The target is a nucleotidyltransferase from Spirosomataceae.

Target sequence: MHTRTINIIRNYFRNKPVRKAYIFGSYARNEQSKDSDLDILVDIDSNENVSLFEFGRMLEDLKELLKVDIDLVAEDGLSKHIKPFIDKDKILIYER

Starting antibody Fv, numbered sequentially along each chain: VH: EVQLVESGGGLVKPGGSLKLSCAASGFTFSKYHMSWVRQTPEKRLEWVAMISSKGYMIYYPDSVKGRFTISRDNAKNTLYLQMSSLRSEDTAMYYCARLELGIGLDYWGQGTLVTVSS VL: DIQMTQSPASQSASLGESVTITCLASQTIYKYLAWYQQKPGKSPQLLIYAADKLADGVPSRFSGSGSGTKFSFKISSLQAEDFVSYYCQQLNRIPPTFGGGTKLEIK

Computed backbone of the complex, before any changes:
Amino acid sequence: MHTRTINIIRNYFRNKPVRKAYIFGSYARNEQSKDSDLDILVDIDSNENVSLFEFGRMLEDLKELLKVDIDLVAEDGLSKHIKPFIDKDKILIYER
Amino acid sequence: EVQLVESGGGLVKPGGSLKLSCAASGFTFSKYHMSWVRQTPEKRLEWVAMISSKGYMIYYPDSVKGRFTISRDNAKNTLYLQMSSLRSEDTAMYYCARLELGIGLDYWGQGTLVTVSS
Amino acid sequence: DIQMTQSPASQSASLGESVTITCLASQTIYKYLAWYQQKPGKSPQLLIYAADKLADGVPSRFSGSGSGTKFSFKISSLQAEDFVSYYCQQLNRIPPTFGGGTKLEIK
């Protein structure tokens, strides 16, 4: 994954209610194709309330900035069946 | 043309299980969040489950948490709802609906009826 | 959970009149509110999103307004096909709760 891409993501999250951000999935394993979504896991600041509309805004902003399909996942909604696989592959890219 | 077609409803006894399916067509299924919504005999609408486009995020209300499981198979363009430990208050028409963040539930299926009765 | 109190539960009106339906949220939902129409025997259909934006193909006689906790839905110049049920839904927080519905009946 390109350092420039990571820096764009880091700069985007600096003014958002996000404590930590990770990449996971094919981009974290260097197995991505042209059609792969960039999977981003975020830990939302517990003192902030993030609406479904605010979450959707962050998703659309990242799609526009990075010119790839984004899948943005909040840690508090993470499926218990998927969590072990994500925890195995995830790479921390942003921390407040 | 966006189409959502639910199936798998029926009559089941309390404590029983049932699995609903929703066949999606007319849009790129794997790019959309999906939801199940039910309508009770009293015509109340109740949100039942949400799953993100790739299945990573899943949410339930307390009323069904632990008893219902939403899932999707993006290769088959199909959404599922596994219901277990069914109660009489779960009797409802169950709708499959597409969720677009920033808009809401923009397309709904025609529903499948679930009746939980002795 | 955010409670949505929709009123009235039922309302009568004549063709060509205007009606207003309200939804009250138990806490602010900003503008994250949708309105749905449901004809008898059919599934709900989205009419209004983000409190005041018409969904594609929805006639301009339908309108929405409000922010924060109080929202209104108006039908101007009622047509025969409008005498059906209407629901609001908040989309600010999970669970995205619905109002109790309003059945509109012809006088």

All structures and binding effects here are computed, and would need experiments to confirm them.

What is your best estimate: does heavy G102R strengthen, weaken or preserve binding?

Prediction: It strengthens binding, by this estimate. The glycine in CDR-H3 only grazes target F53, whereas arginine lies against F53, G56 and R57 on a target helix. The gain probably comes from covering surface that glycine, with no side chain, leaves open. This variant becomes the baseline, the design against which new mutations are made and judged.

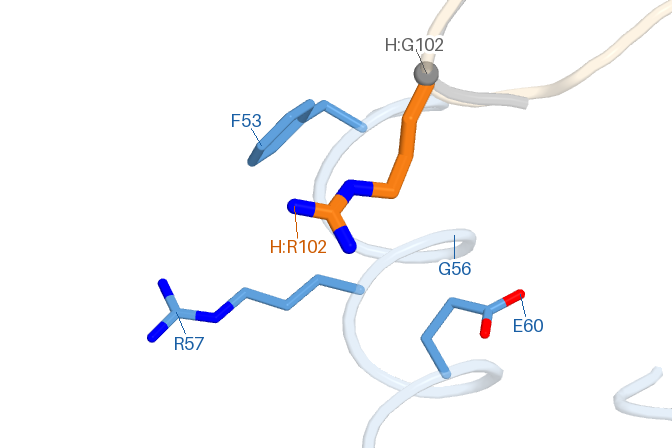
Heavy G102R beside target F53, G56, R57 and E60, with the old side chain gray, the new one orange and target residues blue. Only one of the repeated predictions is pictured each time, with dashes for its possible hydrogen bonds; a bond that most other predictions lack is treated as absent in the text.

True or false: light P96L is predicted to strengthen binding.

Prediction: False; computed binding is essentially unchanged. Proline and leucine at this CDR-L3 position both rest against target L52, while nearby light I94 loses its contact with that residue. The larger side chain may simply redistribute the hydrophobic packing. The baseline keeps proline.

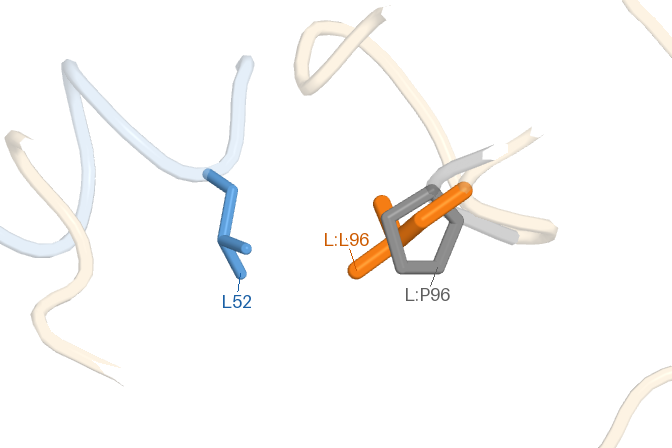
Light P96L beside target L52.

Could you tell me whether heavy I58N/light Y32K is expected to keep, gain or lose binding?

Prediction: It is expected to lose a great deal. In the baseline, heavy I58 in CDR-H2 forms a backbone-to-backbone hydrogen bond with target G77, and light Y32 in CDR-L1 leans on target F53. The variant cannot be placed reliably on the target, so its contacts are unknown and neither mutation can be singled out. Both are dropped.

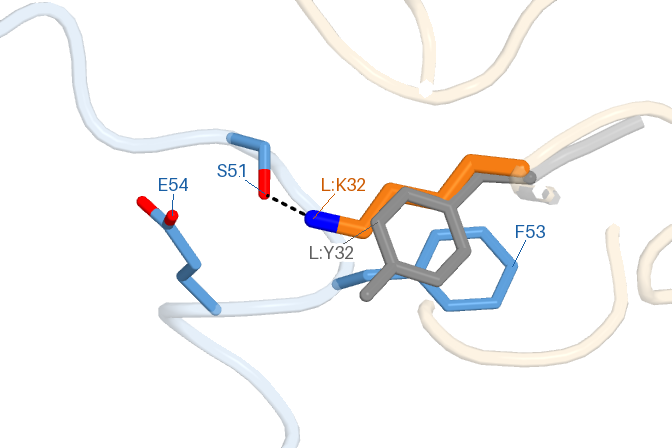
Light Y32K with target S51, F53 and E54.

Should heavy I103K be avoided?

Prediction: Not necessarily; it is modelled as neutral. The isoleucine in CDR-H3 has no consistent contact with the target. Lysine just brushes target F53, while neighbouring heavy R102 stops packing against that ring. The exchange seems to offer little, and the baseline stands.

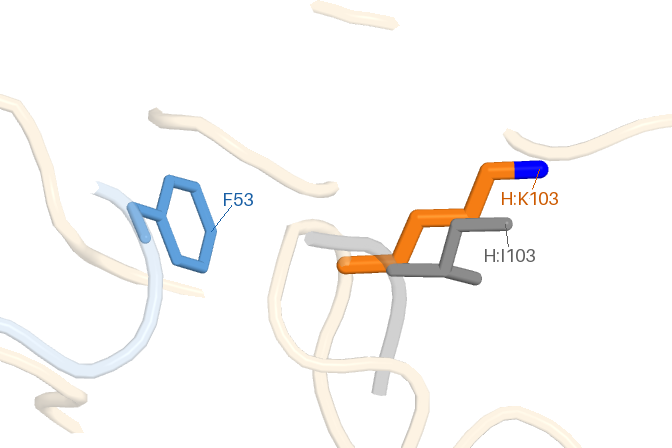
Heavy I103K near target F53.

By your estimate, does heavy Y59H/light N92Q strengthen, weaken or preserve binding?

Prediction: It weakens binding greatly, by this estimate. Heavy Y59 in CDR-H2 hydrogen-bonds to target D76 and packs against D76 and G77; histidine retains only the G77 contact. In CDR-L3, light N92 has a backbone hydrogen bond with target L52, which gives way to glutamine resting on target S51. Heavy R102 gains contact with target E60. Either lost hydrogen bond could matter, and the pair is discarded.

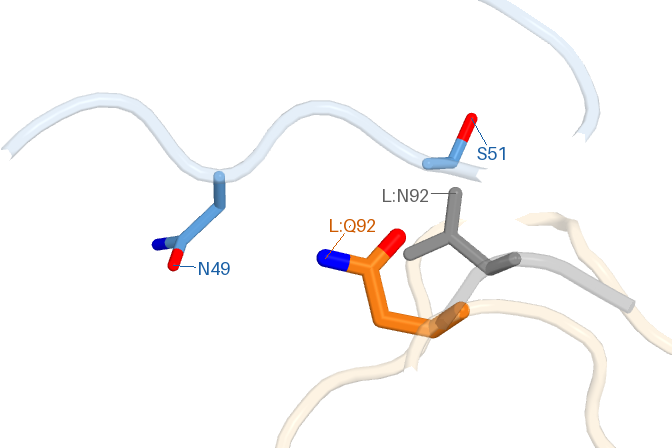
Light N92Q with target N49 and S51.

True or false: heavy G55P improves predicted binding.

Prediction: False; modelled binding gets weaker. This CDR-H2 glycine skims target S79. Proline skims both S79 and I82, and heavy Y56 gains packing against target D71, so the contacts do not explain the loss. Perhaps the loop needs a backbone shape that glycine adopts more easily. Glycine stays.

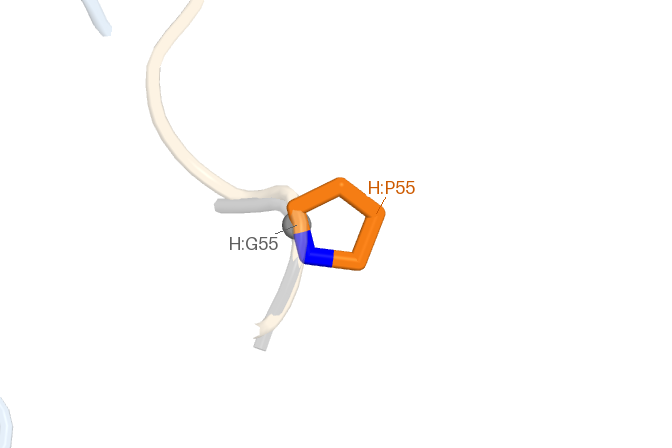
Heavy G55P, with no target residue close enough to be drawn.

I would like to know whether heavy Y59H alone is expected to keep, gain or lose binding.

Prediction: It is expected to lose binding heavily. No dependable bound structure emerges for the variant, but this mutation is enough to cause a large predicted loss without light N92Q. A plausible reason is that the shorter histidine cannot reproduce tyrosine's hydrogen bond to target D76 while also covering D76 and G77. The baseline retains tyrosine.

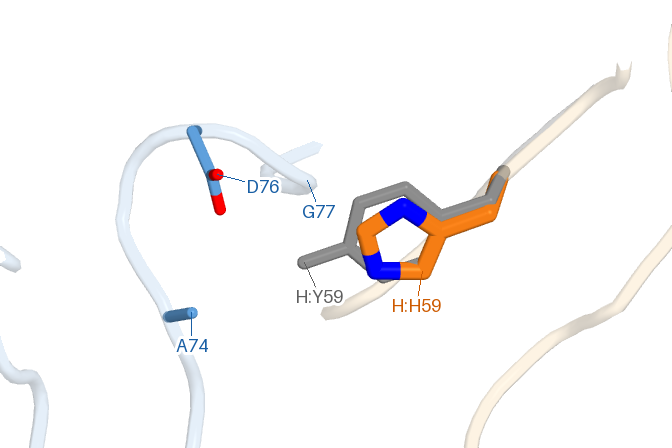
Heavy Y59H with target A74, D76 and G77.

Should light Y32G be avoided?

Prediction: Not necessarily; computed binding hardly moves. Tyrosine lies against target F53, and glycine makes no lasting contact with the target. That an entire aromatic ring can go suggests this contact contributes little. With no gain, the mutation is not carried forward.

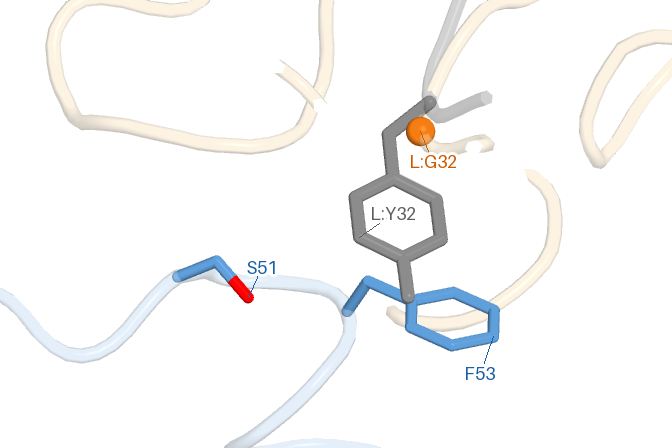
Light Y32G with target S51 and F53.

Would you estimate that light Y32V strengthens, weakens or preserves binding?

Prediction: It preserves binding, by this estimate. Valine offers target F53 a smaller hydrophobic surface than tyrosine does, but still packs against it. Tolerance of both valine and glycine casts suspicion on heavy I58N in the earlier pair, although a charged lysine at light 32 could be harmful in its own way. The baseline is unchanged.

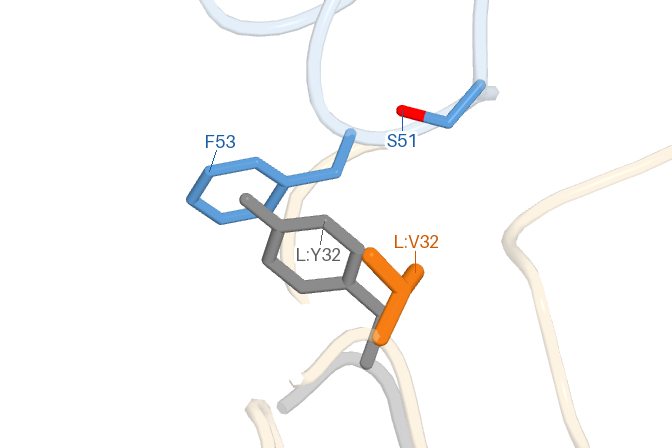
Light Y32V with target S51 and F53.

True or false: heavy M57L/light Y32F is expected to strengthen binding.

Prediction: False; predicted binding gets much weaker. Heavy M57 in CDR-H2 nestles among target F55, V73, A74 and G77, while light Y32 meets target F53. The variant's placement is too uncertain to give new contacts. Since light 32 tolerates more drastic changes, the likelier cause is branched leucine fitting poorly where flexible methionine sits, though neither mutation is tested alone. Neither is kept.

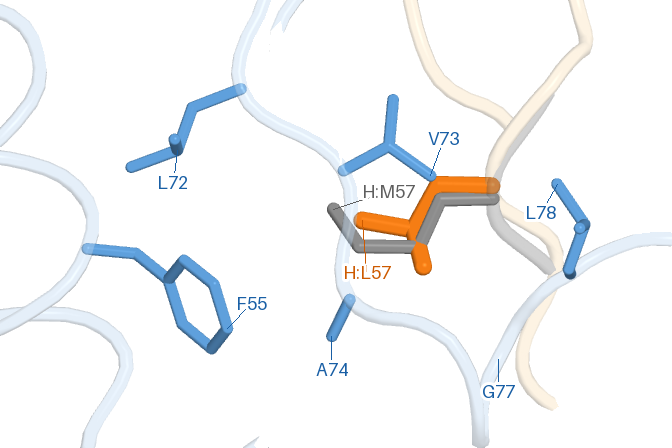
Heavy M57L among target F55, L72, V73, A74, G77 and L78.

Is the heavy R102Y variant expected to keep, gain or lose binding?

Prediction: It is expected to lose binding. Arginine spans target F53, G56 and R57, but tyrosine holds only F53. Heavy L101 picks up a contact with target F55, apparently too little to compensate for the reduced coverage of the helix. Arginine remains in the baseline.

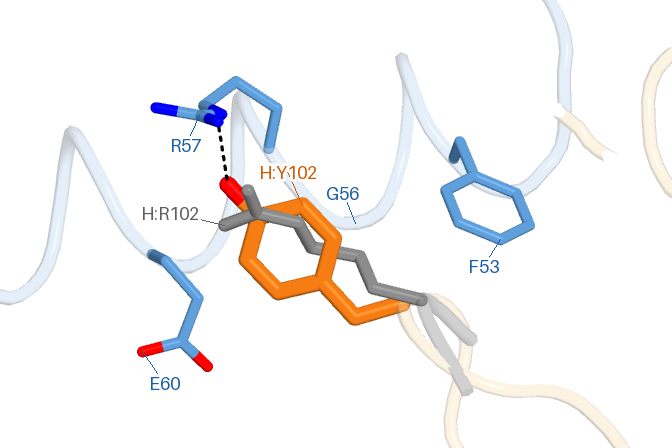
Heavy R102Y with target F53, G56, R57 and E60.

Should heavy S52N be avoided?

Prediction: No, it boosts predicted binding. The serine in CDR-H2 has no stable partner on the target, whereas asparagine hydrogen-bonds to D71 on a target strand. Its longer side chain probably brings an amide donor within reach of that acidic residue. Heavy R102 loses its packing against target R57, yet the variant comes out ahead and becomes the baseline.

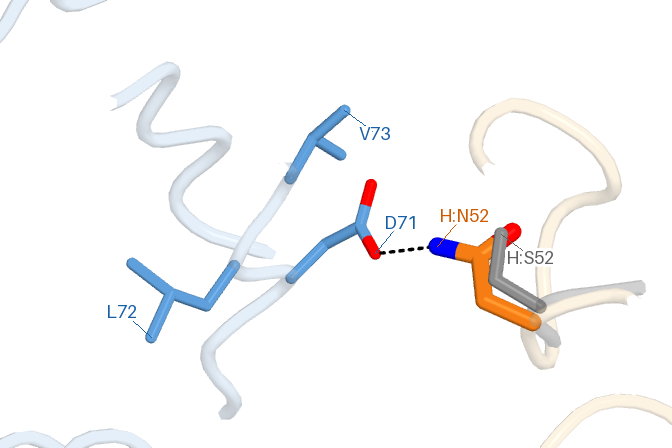
Heavy S52N with target D71, L72 and V73.

What is your best estimate for light L91V: stronger, weaker or preserved binding?

Prediction: Weaker, by this estimate. Light L91 in CDR-L3 shares a backbone hydrogen bond with target L52. With valine, that bond disappears and only glancing contacts with target L52 and F53 remain. Valine branches close to the backbone and may shift the loop enough to break the bond. Leucine is retained.

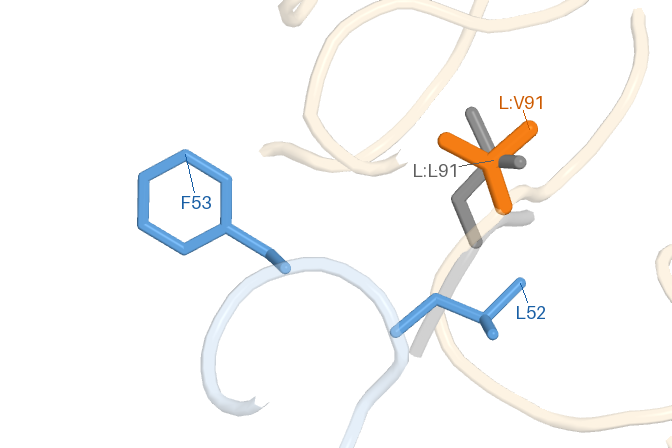
Light L91V with target L52 and F53.

True or false: light P96R strengthens modelled binding.

Prediction: False; binding is predicted to weaken. Arginine packs against target L52 just as proline does, so the contacts alone give no explanation. There may be a cost to placing a charge, partly shielded from water, beside this hydrophobic residue. The mutation is set aside.

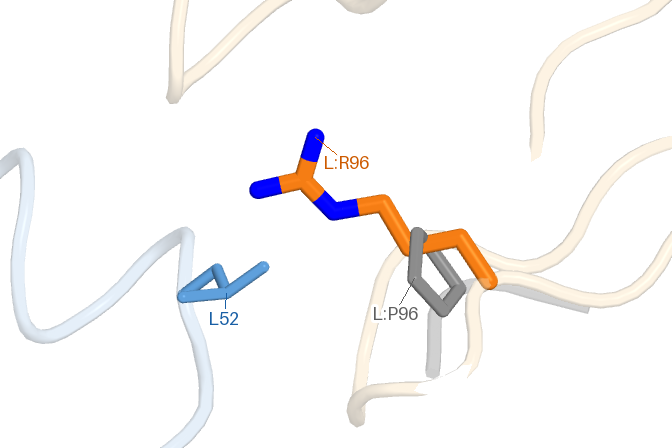
Light P96R beside target L52.

Could you say whether light A50L is expected to keep, gain or lose binding?

Prediction: It is expected to keep it. In CDR-L2, leucine turns alanine's faint touch on target F53 into real packing, and light L91 gains packing against target L52. The added contacts bring no clear benefit, for reasons that are not apparent. The baseline keeps alanine.

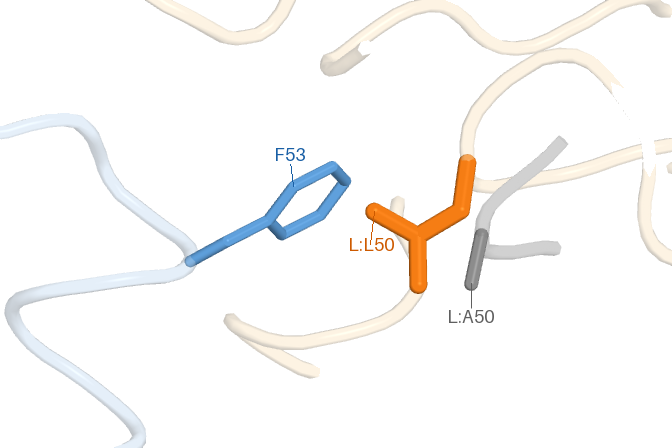
Light A50L beside target F53.

Is heavy H33Y a mutation to avoid?

Prediction: No, computed binding improves. Histidine in CDR-H1 lightly touches target L59, and tyrosine makes similarly faint contact with target F55 and L72. The larger ring may suit this hydrophobic patch better, but such marginal contacts do not establish a cause. Heavy H33Y joins the baseline.

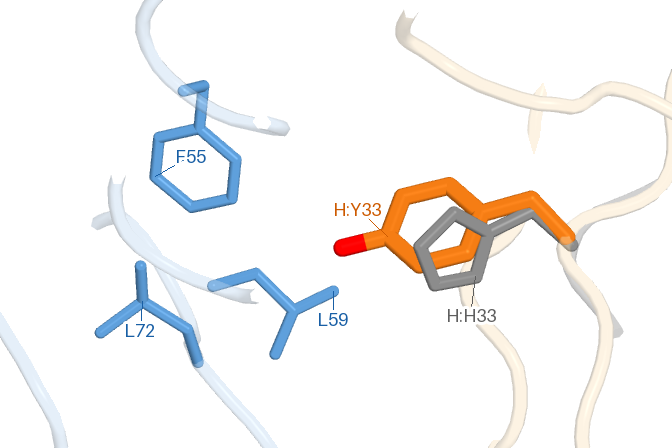
Heavy H33Y with target F55, L59 and L72.

Could you estimate whether heavy R102L/light P96I strengthens, weakens or preserves binding?

Prediction: It strengthens binding, by this estimate. In the current baseline, heavy R102 lies against target F53, G56 and E60 and forms a salt bridge with E60. Leucine gives up the bridge but keeps the packing and adds target R57. At light 96, isoleucine settles against target L52, which proline now only grazes. Better nonpolar packing at either site could explain the gain, so neither mutation gets sole credit. Both enter the baseline.

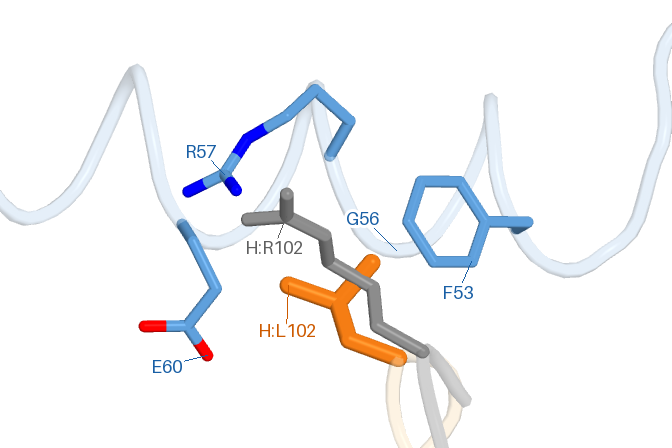
Heavy R102L with target F53, G56, R57 and E60.

True or false: heavy G55I/L102F is predicted to strengthen binding.

Prediction: False; computed binding falls sharply. Isoleucine at heavy 55 packs against target I82, where glycine only skims target S79, and phenylalanine at heavy 102 meets the same helix residues as leucine. Target L52 gains contact with heavy L101 but loses light I94. These shifts do not readily explain so large a drop. The heavy G55P result makes the loss of glycine a suspect, and heavy R102Y does the same for the aromatic ring. Both mutations are left out.

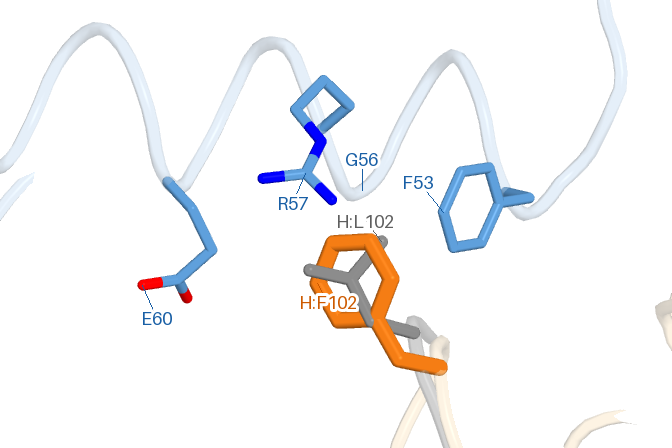
Heavy L102F with target F53, G56, R57 and E60.

Which design is best overall?

The last baseline, carrying heavy H33Y/S52N/G102L and light P96I, is predicted to bind far better than the starting antibody, and its interface is modelled with confidence.

Final sequence: VH: EVQLVESGGGLVKPGGSLKLSCAASGFTFSKYYMSWVRQTPEKRLEWVAMINSKGYMIYYPDSVKGRFTISRDNAKNTLYLQMSSLRSEDTAMYYCARLELLIGLDYWGQGTLVTVSS VL: DIQMTQSPASQSASLGESVTITCLASQTIYKYLAWYQQKPGKSPQLLIYAADKLADGVPSRFSGSGSGTKFSFKISSLQAEDFVSYYCQQLNRIPITFGGGTKLEIK

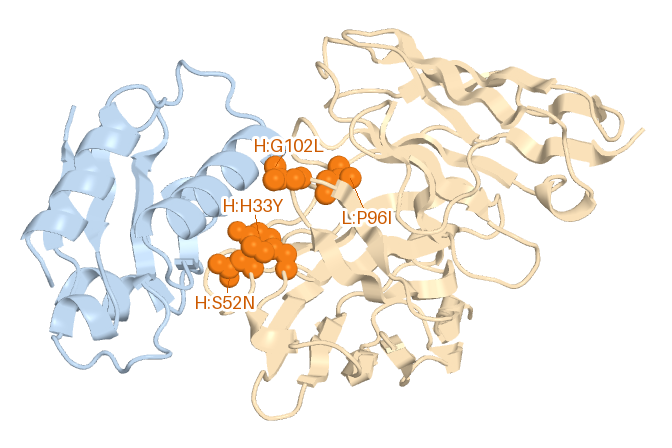
The final complex, with the target pale blue, the binder pale orange and side chains that differ from the start as orange spheres.

What does this target want from a binder?

The predictions favor a CDR-H2 that combines close packing with hydrogen bonds: heavy Y59 reaching target D76, heavy N52 bonding to target D71, flexible heavy M57 against target F55, V73 and A74, and the heavy I58 backbone paired with target G77. Heavy Y56 also packs against the target, while heavy K31 and K54 form salt bridges with its aspartates, though no variant tests these positions.

Along the target helix, they favor leucine at heavy 102 together with isoleucine at light 96, aliphatic side chains covering the face from target L52 to E60. They also prefer tyrosine at heavy 33 and leucine at light 91, with a CDR-L3 backbone hydrogen bond to target L52 intact. The single mutations at light 32, light 50 and heavy 103 make little difference.

They disfavor histidine at heavy 59, proline at heavy 55, tyrosine at heavy 102, valine at light 91 and arginine at light 96. Heavy I58N, M57L, G55I and L102F also deserve caution, although each is seen only alongside another mutation.